Target, a bacterial DUF4286 domain-containing protein: MPTFKLVVLSNAVEGQDDVFNDWYDNTHLQDVLACPGFVSAQRFKLEEGATPGSHRYLAIYDVDAPDMESAMKTLAERAGTSSMGLSDTMAPDVMALGYRPTTPLVLPAAQS

Starting minibinder, 76 residues: MNEYTKLFLIGADAWLEKAEESGNEEYERRVRELLDEMYDYVDENGDLTQEVYAAFSRRLNRIVLEEYRRRRRERQ

Co-folded model of the target and the binder:
């Protein structure tokens, strides 16, 4: 039973987006998914000219864990170790936020 | 205790533990001093605002990334 969304907002160090995204897409996502309770991940990029914001990149993880605190502790313990290397191209303004669902998955009503 | 305070403390405790195990006393001192400073910014209920949480998270991330870069240089 999925219990949380972990939402991670990030920027690359100026001028390093290609290296940052290559590391994130090809290494980091799988390192995070190796943590117990992390079920799936998807990354997104802020649309140019559509929605201004301070963070250009978004990662959304589905987490199935007893509580968000437990999942975040595991992630923090592994970060920067051989199990989950970091990148020099990640800006320090990265933010991680946990969200609990307040509704079930809601689909469009059936048409008559 | 609000969710910003809980999230910060969980991450910060894990990073402090790793800093204590690292053998780098300067790194451990920086992490510990940041955490000590953060407690001055909790309100009367022991909670952080979103702005304080974001600011301390950025500072912690900076310390962590600087130590990561330092370790990589030493391996070369």
């Amino acid at each position: 039973m999925p219990t949380f969304k972990l939402v991670v907002l990030s920027n690359a160090v100026e001028g390093q987006d290609d290296v940052f995204n290559d590391w994130y897409d090809n290494t980091h996502l799988q390192d995070v998914l190796a943590c117990p309770g992390f079920v799936s991940a998807q990354r997104f990029k802020l649309e140019e000219g559509a929605t201004p914001g301070s963070h250009r990149y978004l990662a959304i993880y589905d987490v199935d864990a007893p509580d968000m605190e437990s999942a975040m502790k595991t992630l923090a313990e592994r970060a920067g170790t051989s199990s989950m290397g970091l990148s020099d191209t990640m800006a320090p303004d990265v933010m991680a936020l946990g969200y609990r669902p307040t509704t079930p998955l809601v689909l469009p009503a059936a048409q008559s | 205790m609000n969710e910003y305070t809980k999230l910060f403390l969980i991450g910060a405790d894990a990073w402090l533990e790793k800093a204590e195990e690292s053998g780098n006393e300067e790194y451990e001192r920086r992490v510990r001093e940041l955490l000590d400073e953060m407690y001055d910014y909790v309100d009367e209920n022991g909670d952080l605002t979103q702005e304080v949480y974001a600011a301390f998270s950025r500072r912690l991330n900076r310390i962590v990334l600087e130590e990561y870069r330092r370790r990589r240089r030493e391996r070369q």

The site comprised a target helix (M68 to R78), the following loops, and a strand (M95 to G98). Binder helix 1 lay against the target helix, while helix 3 ran along the strand and the stretch from L86 to V94. All structures and effects were computed, not measured by experiment. Each mutant was built on the incumbent, the best design so far.

## Mutant 1: A14V/Q50E

Binder A14, in helix 1, packed on target A76; Q50, in helix 3, had no stable contact. The mutant was predicted to bind more strongly than the starting design and became the incumbent. V14 reached target E77 as well as A76, and E50 grazed M95. Either substitution could have helped by covering more surface.

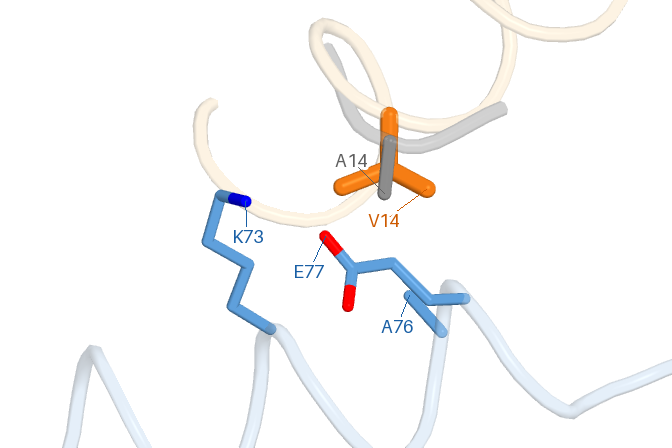
A14V beside target K73, A76 and E77, with the old side chain gray, the new one orange and target residues blue. The close-ups each come from a single predicted structure, whose polar contacts are dashed; the text follows the consensus of the predictions, so the two can differ.

## Mutant 2: E3A/L7H/K18E/R69K

Binder E3 brushed target M68 and G98, L7 packed on M72 and L97, K18 hydrogen-bonded to the backbone of A76, E77 and A79, and R69 formed a salt bridge with D88. Modelling placed the mutant far below the incumbent. No reliable pose emerged. Glutamate cannot replace lysine as a donor to backbone carbonyls, and histidine may have been too polar for its hydrophobic neighbors, but neither effect was isolated.

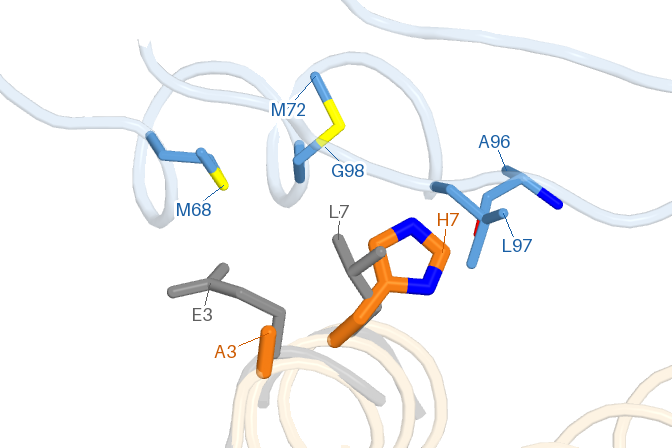
L7H and E3A, laid onto the earlier design's pose, near target M68, M72, L97 and G98.

## Mutant 3: Y27F

Binder Y27, in helix 2, made no lasting contact with the target. With its hydroxyl removed, modelled binding rose, and Y27F was kept. F27 also stayed clear of the target, so the contacts did not explain the gain.

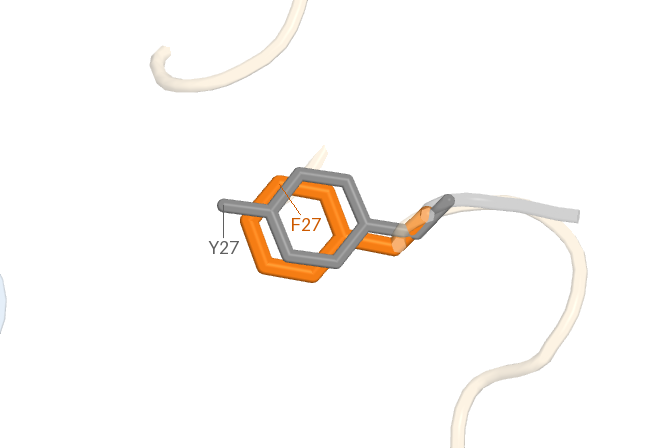
Y27F, with no target residue close enough to draw.

## Mutant 4: V14I/R58M/L65M/Y68F

Binder V14 touched target A76 and E77. In helix 3, R58 rested on P92 and D93, L65 on L86, M90 and P92, and Y68 on G80 and L86, with a hydrogen bond to the L86 backbone. The prediction was a regression from the incumbent. I14 added target K73, M58 kept the same partners, M65 traded L86 for A91, and F68 lost the hydrogen bond. The changes around L86 may have outweighed the added packing.

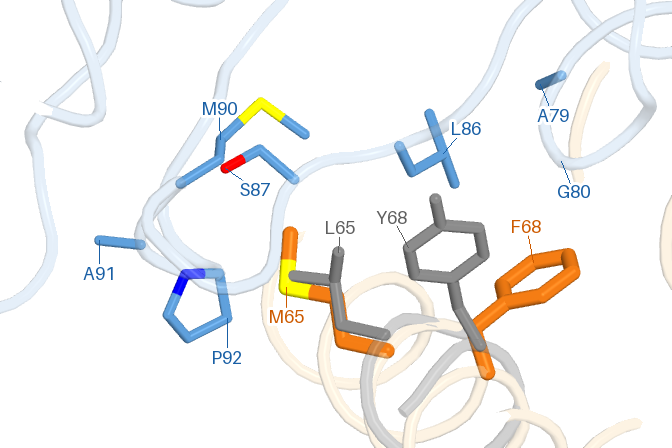
L65M and Y68F beside target G80, L86, M90, A91 and P92.

## Mutant 5: K18L/Y53F/Y68R/R72Y

Binder K18, Y53 and Y68 all hydrogen-bonded to target backbone (Y53 at A96), and R72 paired with target D88. Replacing them together was expected to worsen binding greatly. The mutant could not be placed on the target with confidence, plausibly because several polar anchors were disturbed at once.

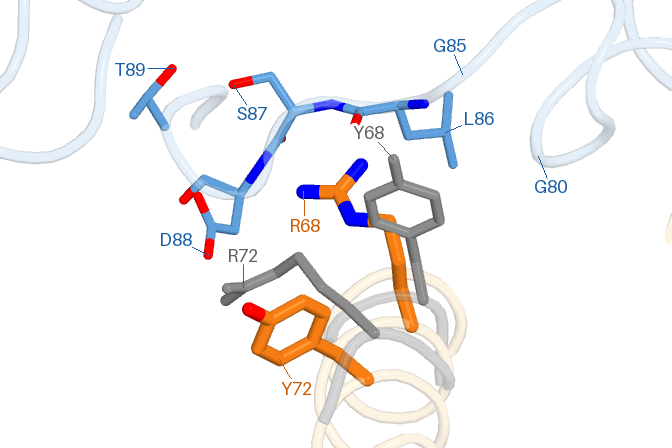
Y68R and R72Y, laid onto the earlier design's pose, near target G80, L86 and D88.

## Mutant 6: E3D/N61L

Binder E3 lay at the edge of target M68 and G98, while N61, in helix 3, hydrogen-bonded to the backbone of P92 and V94. The pair gave a much worse binder in the model. D3 had no stable contact, and L61 packed on target M90, P92 and V94. Leucine's side chain cannot hydrogen-bond, so it may have left that backbone covered without a partner.

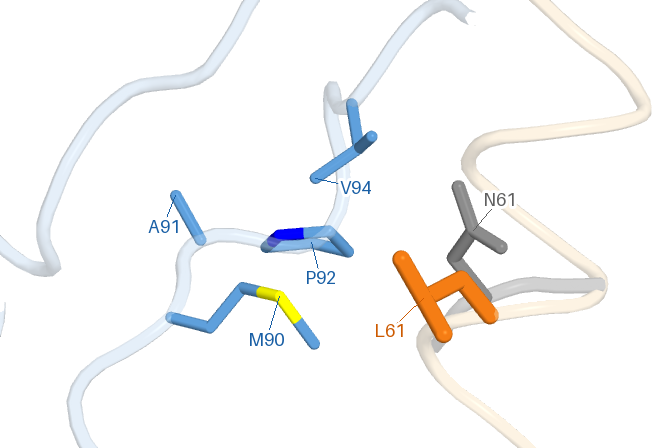
N61L against target M90, P92 and V94.

## Mutant 7: Y53E

Binder Y53 lay on target M95 and L97 and hydrogen-bonded to the A96 backbone. Y53E was predicted to bind more weakly than the incumbent. E53 held none of these contacts, and binder L7 shifted from target L97 to M68. A shorter, charged side chain probably could not cover this hydrophobic strand as the ring had.

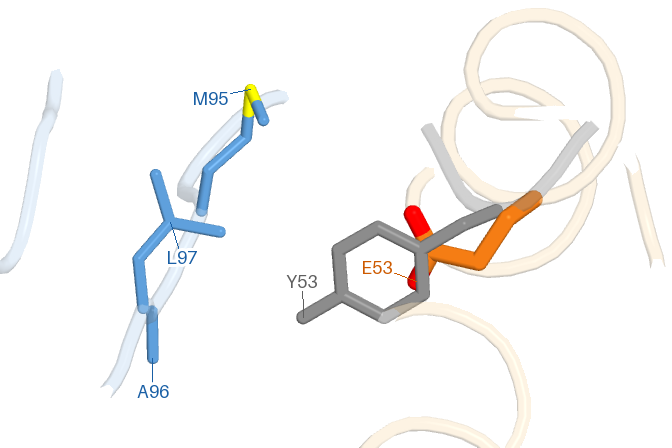
Y53E beside target M95, A96 and L97.

## Mutant 8: V64R

Binder V64, in helix 3, only skimmed target L86. The calculation put V64R far below the incumbent. R64 grazed target A79 and L86, and binder K18 gained packing on E77, which did not account for so large a drop. A bulky, charged group may have fitted poorly in these nonpolar surroundings.

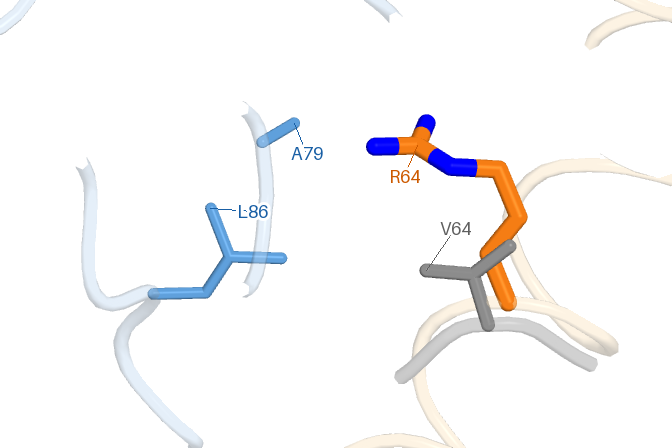
V64R near target A79 and L86.

## Mutant 9: R58M

Binder R58 packed on target P92 and D93. With methionine there, computed binding held about steady, and the incumbent stayed. M58 kept both contacts, suggesting that the position relied on packing more than charge. It also made R58M an unlikely cause of the loss in mutant 4.

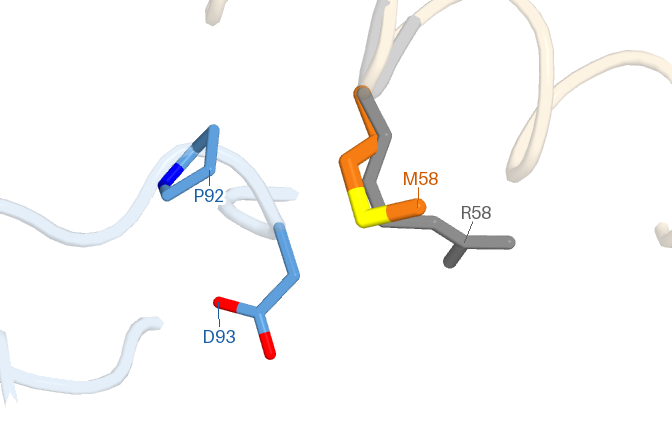
R58M beside target P92 and D93.

## Mutant 10: L7F/R58K/R62E/Y68V

Binder L7 touched target M72 and L97, R58 and R62 both met P92, and Y68 packed on G80 and L86 while hydrogen-bonding to the latter. The model indicated an improvement, and all the substitutions were carried forward.

F7 spread across target M68, M72, A96, L97 and G98, while K58 and E62 kept their predecessors' contacts. V68 retained only packing on L86. Binder N61 lost its hydrogen bond to target V94, and L65 lost L86. The ring bridging the target's helix and strand may have outweighed these losses, though it was not tested alone here. The Y68 hydrogen bond appeared dispensable, at least in this combination.

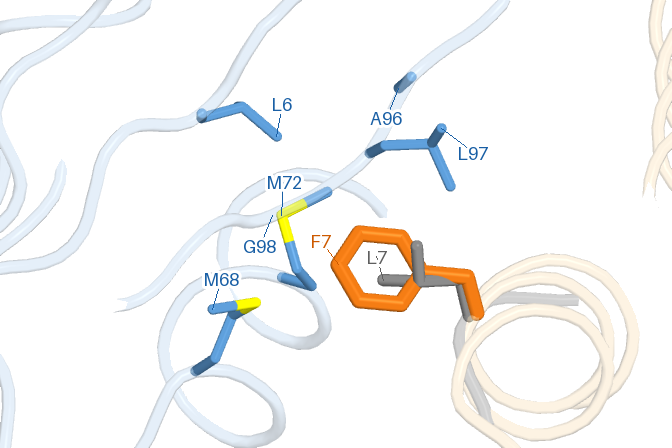
L7F among target M68, M72, A96, L97 and G98.

## Mutant 11: E3Q

In the new incumbent, binder E3 sat near the like charge of target E69. Exchanging acid for amide was expected to improve binding, and the mutant became the incumbent. Q3 packed on target G98 and hydrogen-bonded to its backbone. Glutamine likely relieved the repulsion while supplying a donor at the same reach.

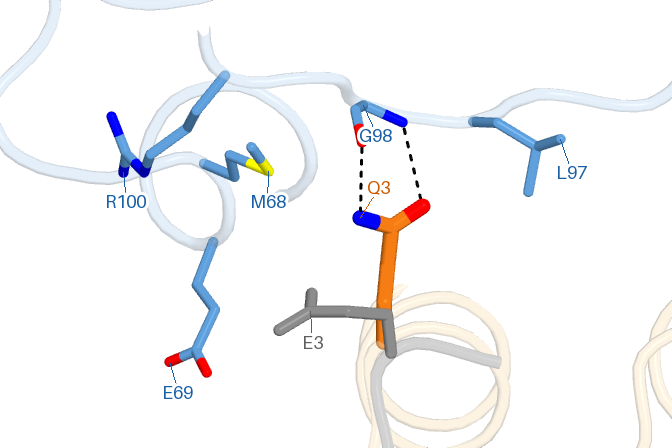
E3Q near target M68, E69 and G98.

## Mutant 12: Q3D/E62K/L65S/R72K

Binder Q3 bonded to target G98, E62 packed on P92, L65 covered M90 and P92, and R72 formed a salt bridge with D88. The outcome was a far worse predicted binder. D3 and K72 had no stable contacts, K62 scarcely reached P92, and S65 only brushed D88. Binder K6 and E50 also lost their packing on target E69 and M95. Weakening both ends of the interface probably explained the drop.

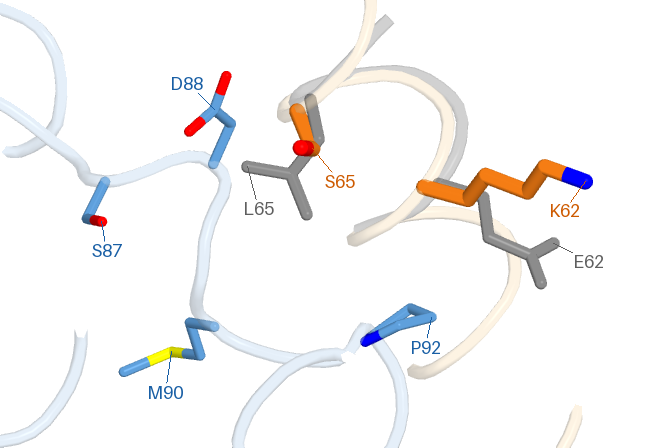
L65S and E62K near target D88, M90 and P92.

## Mutant 13: E50D

Binder E50 packed on target M95. The E50D mutant was expected to show weaker binding than the incumbent. D50 lost the contact despite having the same charge, so reach probably mattered. Length alone was not the whole story, since the original glutamine had made no stable contact either.

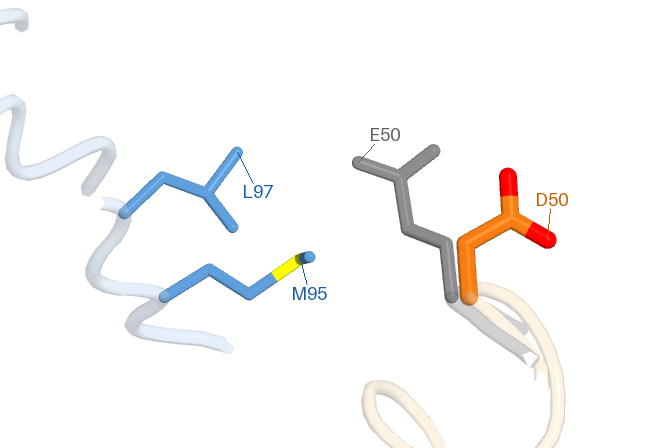
E50D near target M95 and L97.

## Mutant 14: K58R/N61Y

Binder K58 touched target P92 and D93, and N61 hydrogen-bonded to the P92 backbone. Modelling ranked the mutant below the incumbent. R58 touched only P92. Y61 packed on target M90, P92 and V94 without the hydrogen bond, and binder L65 lost M90. As in mutant 6, extra packing seemed a poor exchange for the amide, although position 61 was never changed alone.

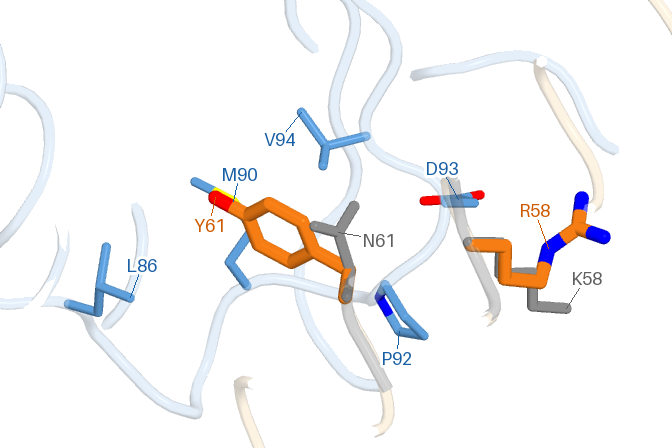
N61Y and K58R beside target M90, P92, D93 and V94.

## Mutant 15: Q3K

Binder Q3 rested on target G98 and bonded to its backbone. With lysine in its place, predicted binding dropped sharply. K3 found no stable partner, binder K6 lost its packing on target E69, and F7 lost A96. The benefit of glutamine therefore seemed to involve its fit to G98, beyond simply removing a negative charge.

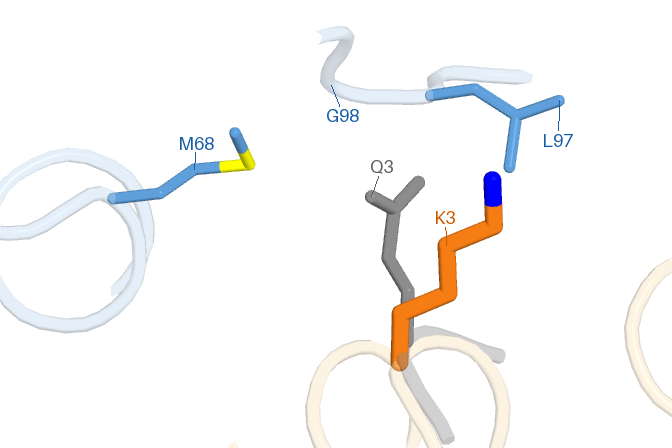
Q3K near target M68, L97 and G98.

## Mutant 16: I10V

Binder I10, in helix 1, packed on target E69, M72 and K73. The model showed essentially no change from the incumbent, which was retained. V10 touched the same residues, so isoleucine's extra carbon apparently contributed little.

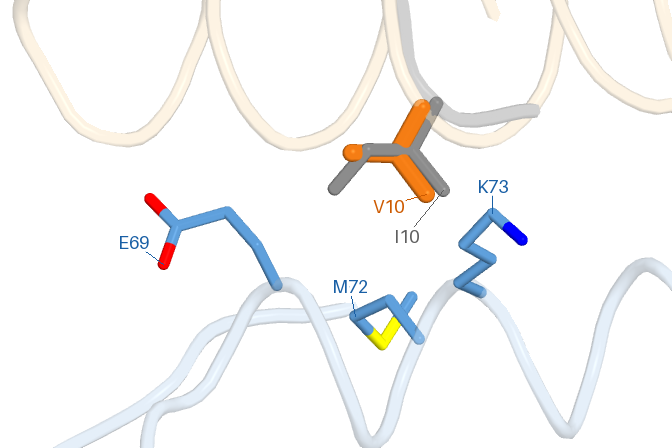
I10V against target E69, M72 and K73.

## Mutant 17: F7V

Binder F7 spanned target M68, M72 and the strand from A96 to G98. Shrinking it to valine was expected to worsen binding. V7 reached only M72; binder Q3 picked up target M68, while E50 lost M95. Valine was probably too small to bridge helix and strand, which supported a role for F7 in the gain of mutant 10.

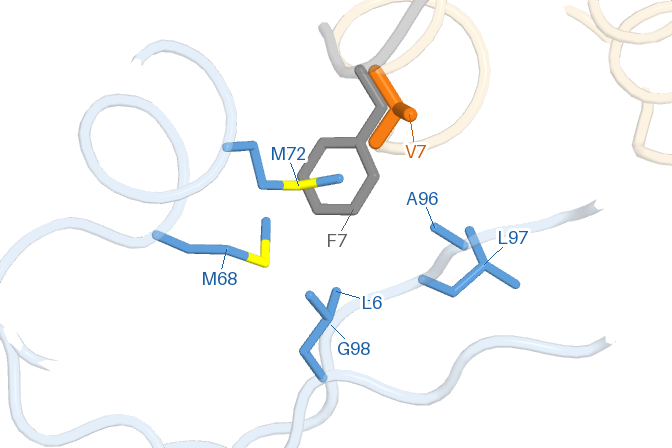
F7V among target M68, M72, A96, L97 and G98.

## The resulting design

The best design was mutant 11, carrying E3Q/L7F/A14V/Y27F/Q50E/R58K/R62E/Y68V. It was predicted to bind far better than the starting design, with a confidently modelled interface.

Final sequence: MNQYTKFFLIGADVWLEKAEESGNEEFERRVRELLDEMYDYVDENGDLTEEVYAAFSKRLNEIVLEEVRRRRRERQ

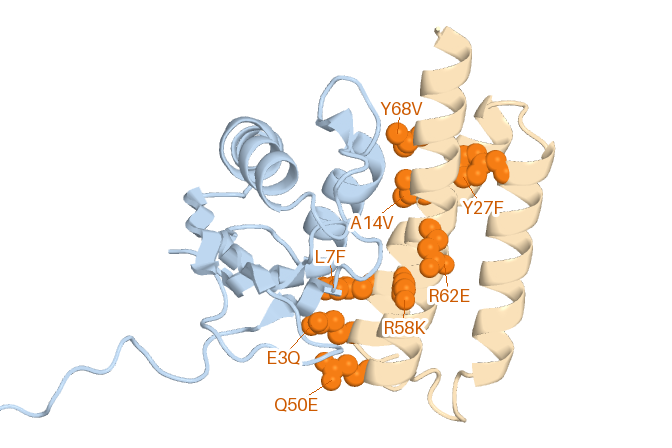
The final complex, with the target pale blue, the binder pale orange and the side chains that differ from the start as orange spheres.

## What the target favored

In binder helix 1, the predictions favored a large hydrophobic ring at position 7, between target M68, M72 and the strand, and glutamine at 3 to bond to the G98 backbone. Isoleucine and valine served about equally at 10. In helix 3, they favored tyrosine at 53 and glutamate over aspartate at 50, both against target M95, while 58 tolerated the loss of its charge.

Evidence from combined substitutions was less certain. It supported valine at 14, K18 to cap the end of the target helix, N61 for the P92 backbone, L65 over M90 and P92, and R72 opposite D88.

The predictions argued against an acid or lysine at binder position 3, valine at 7, glutamate at 53 and arginine at 64, and against giving up several polar anchors at once.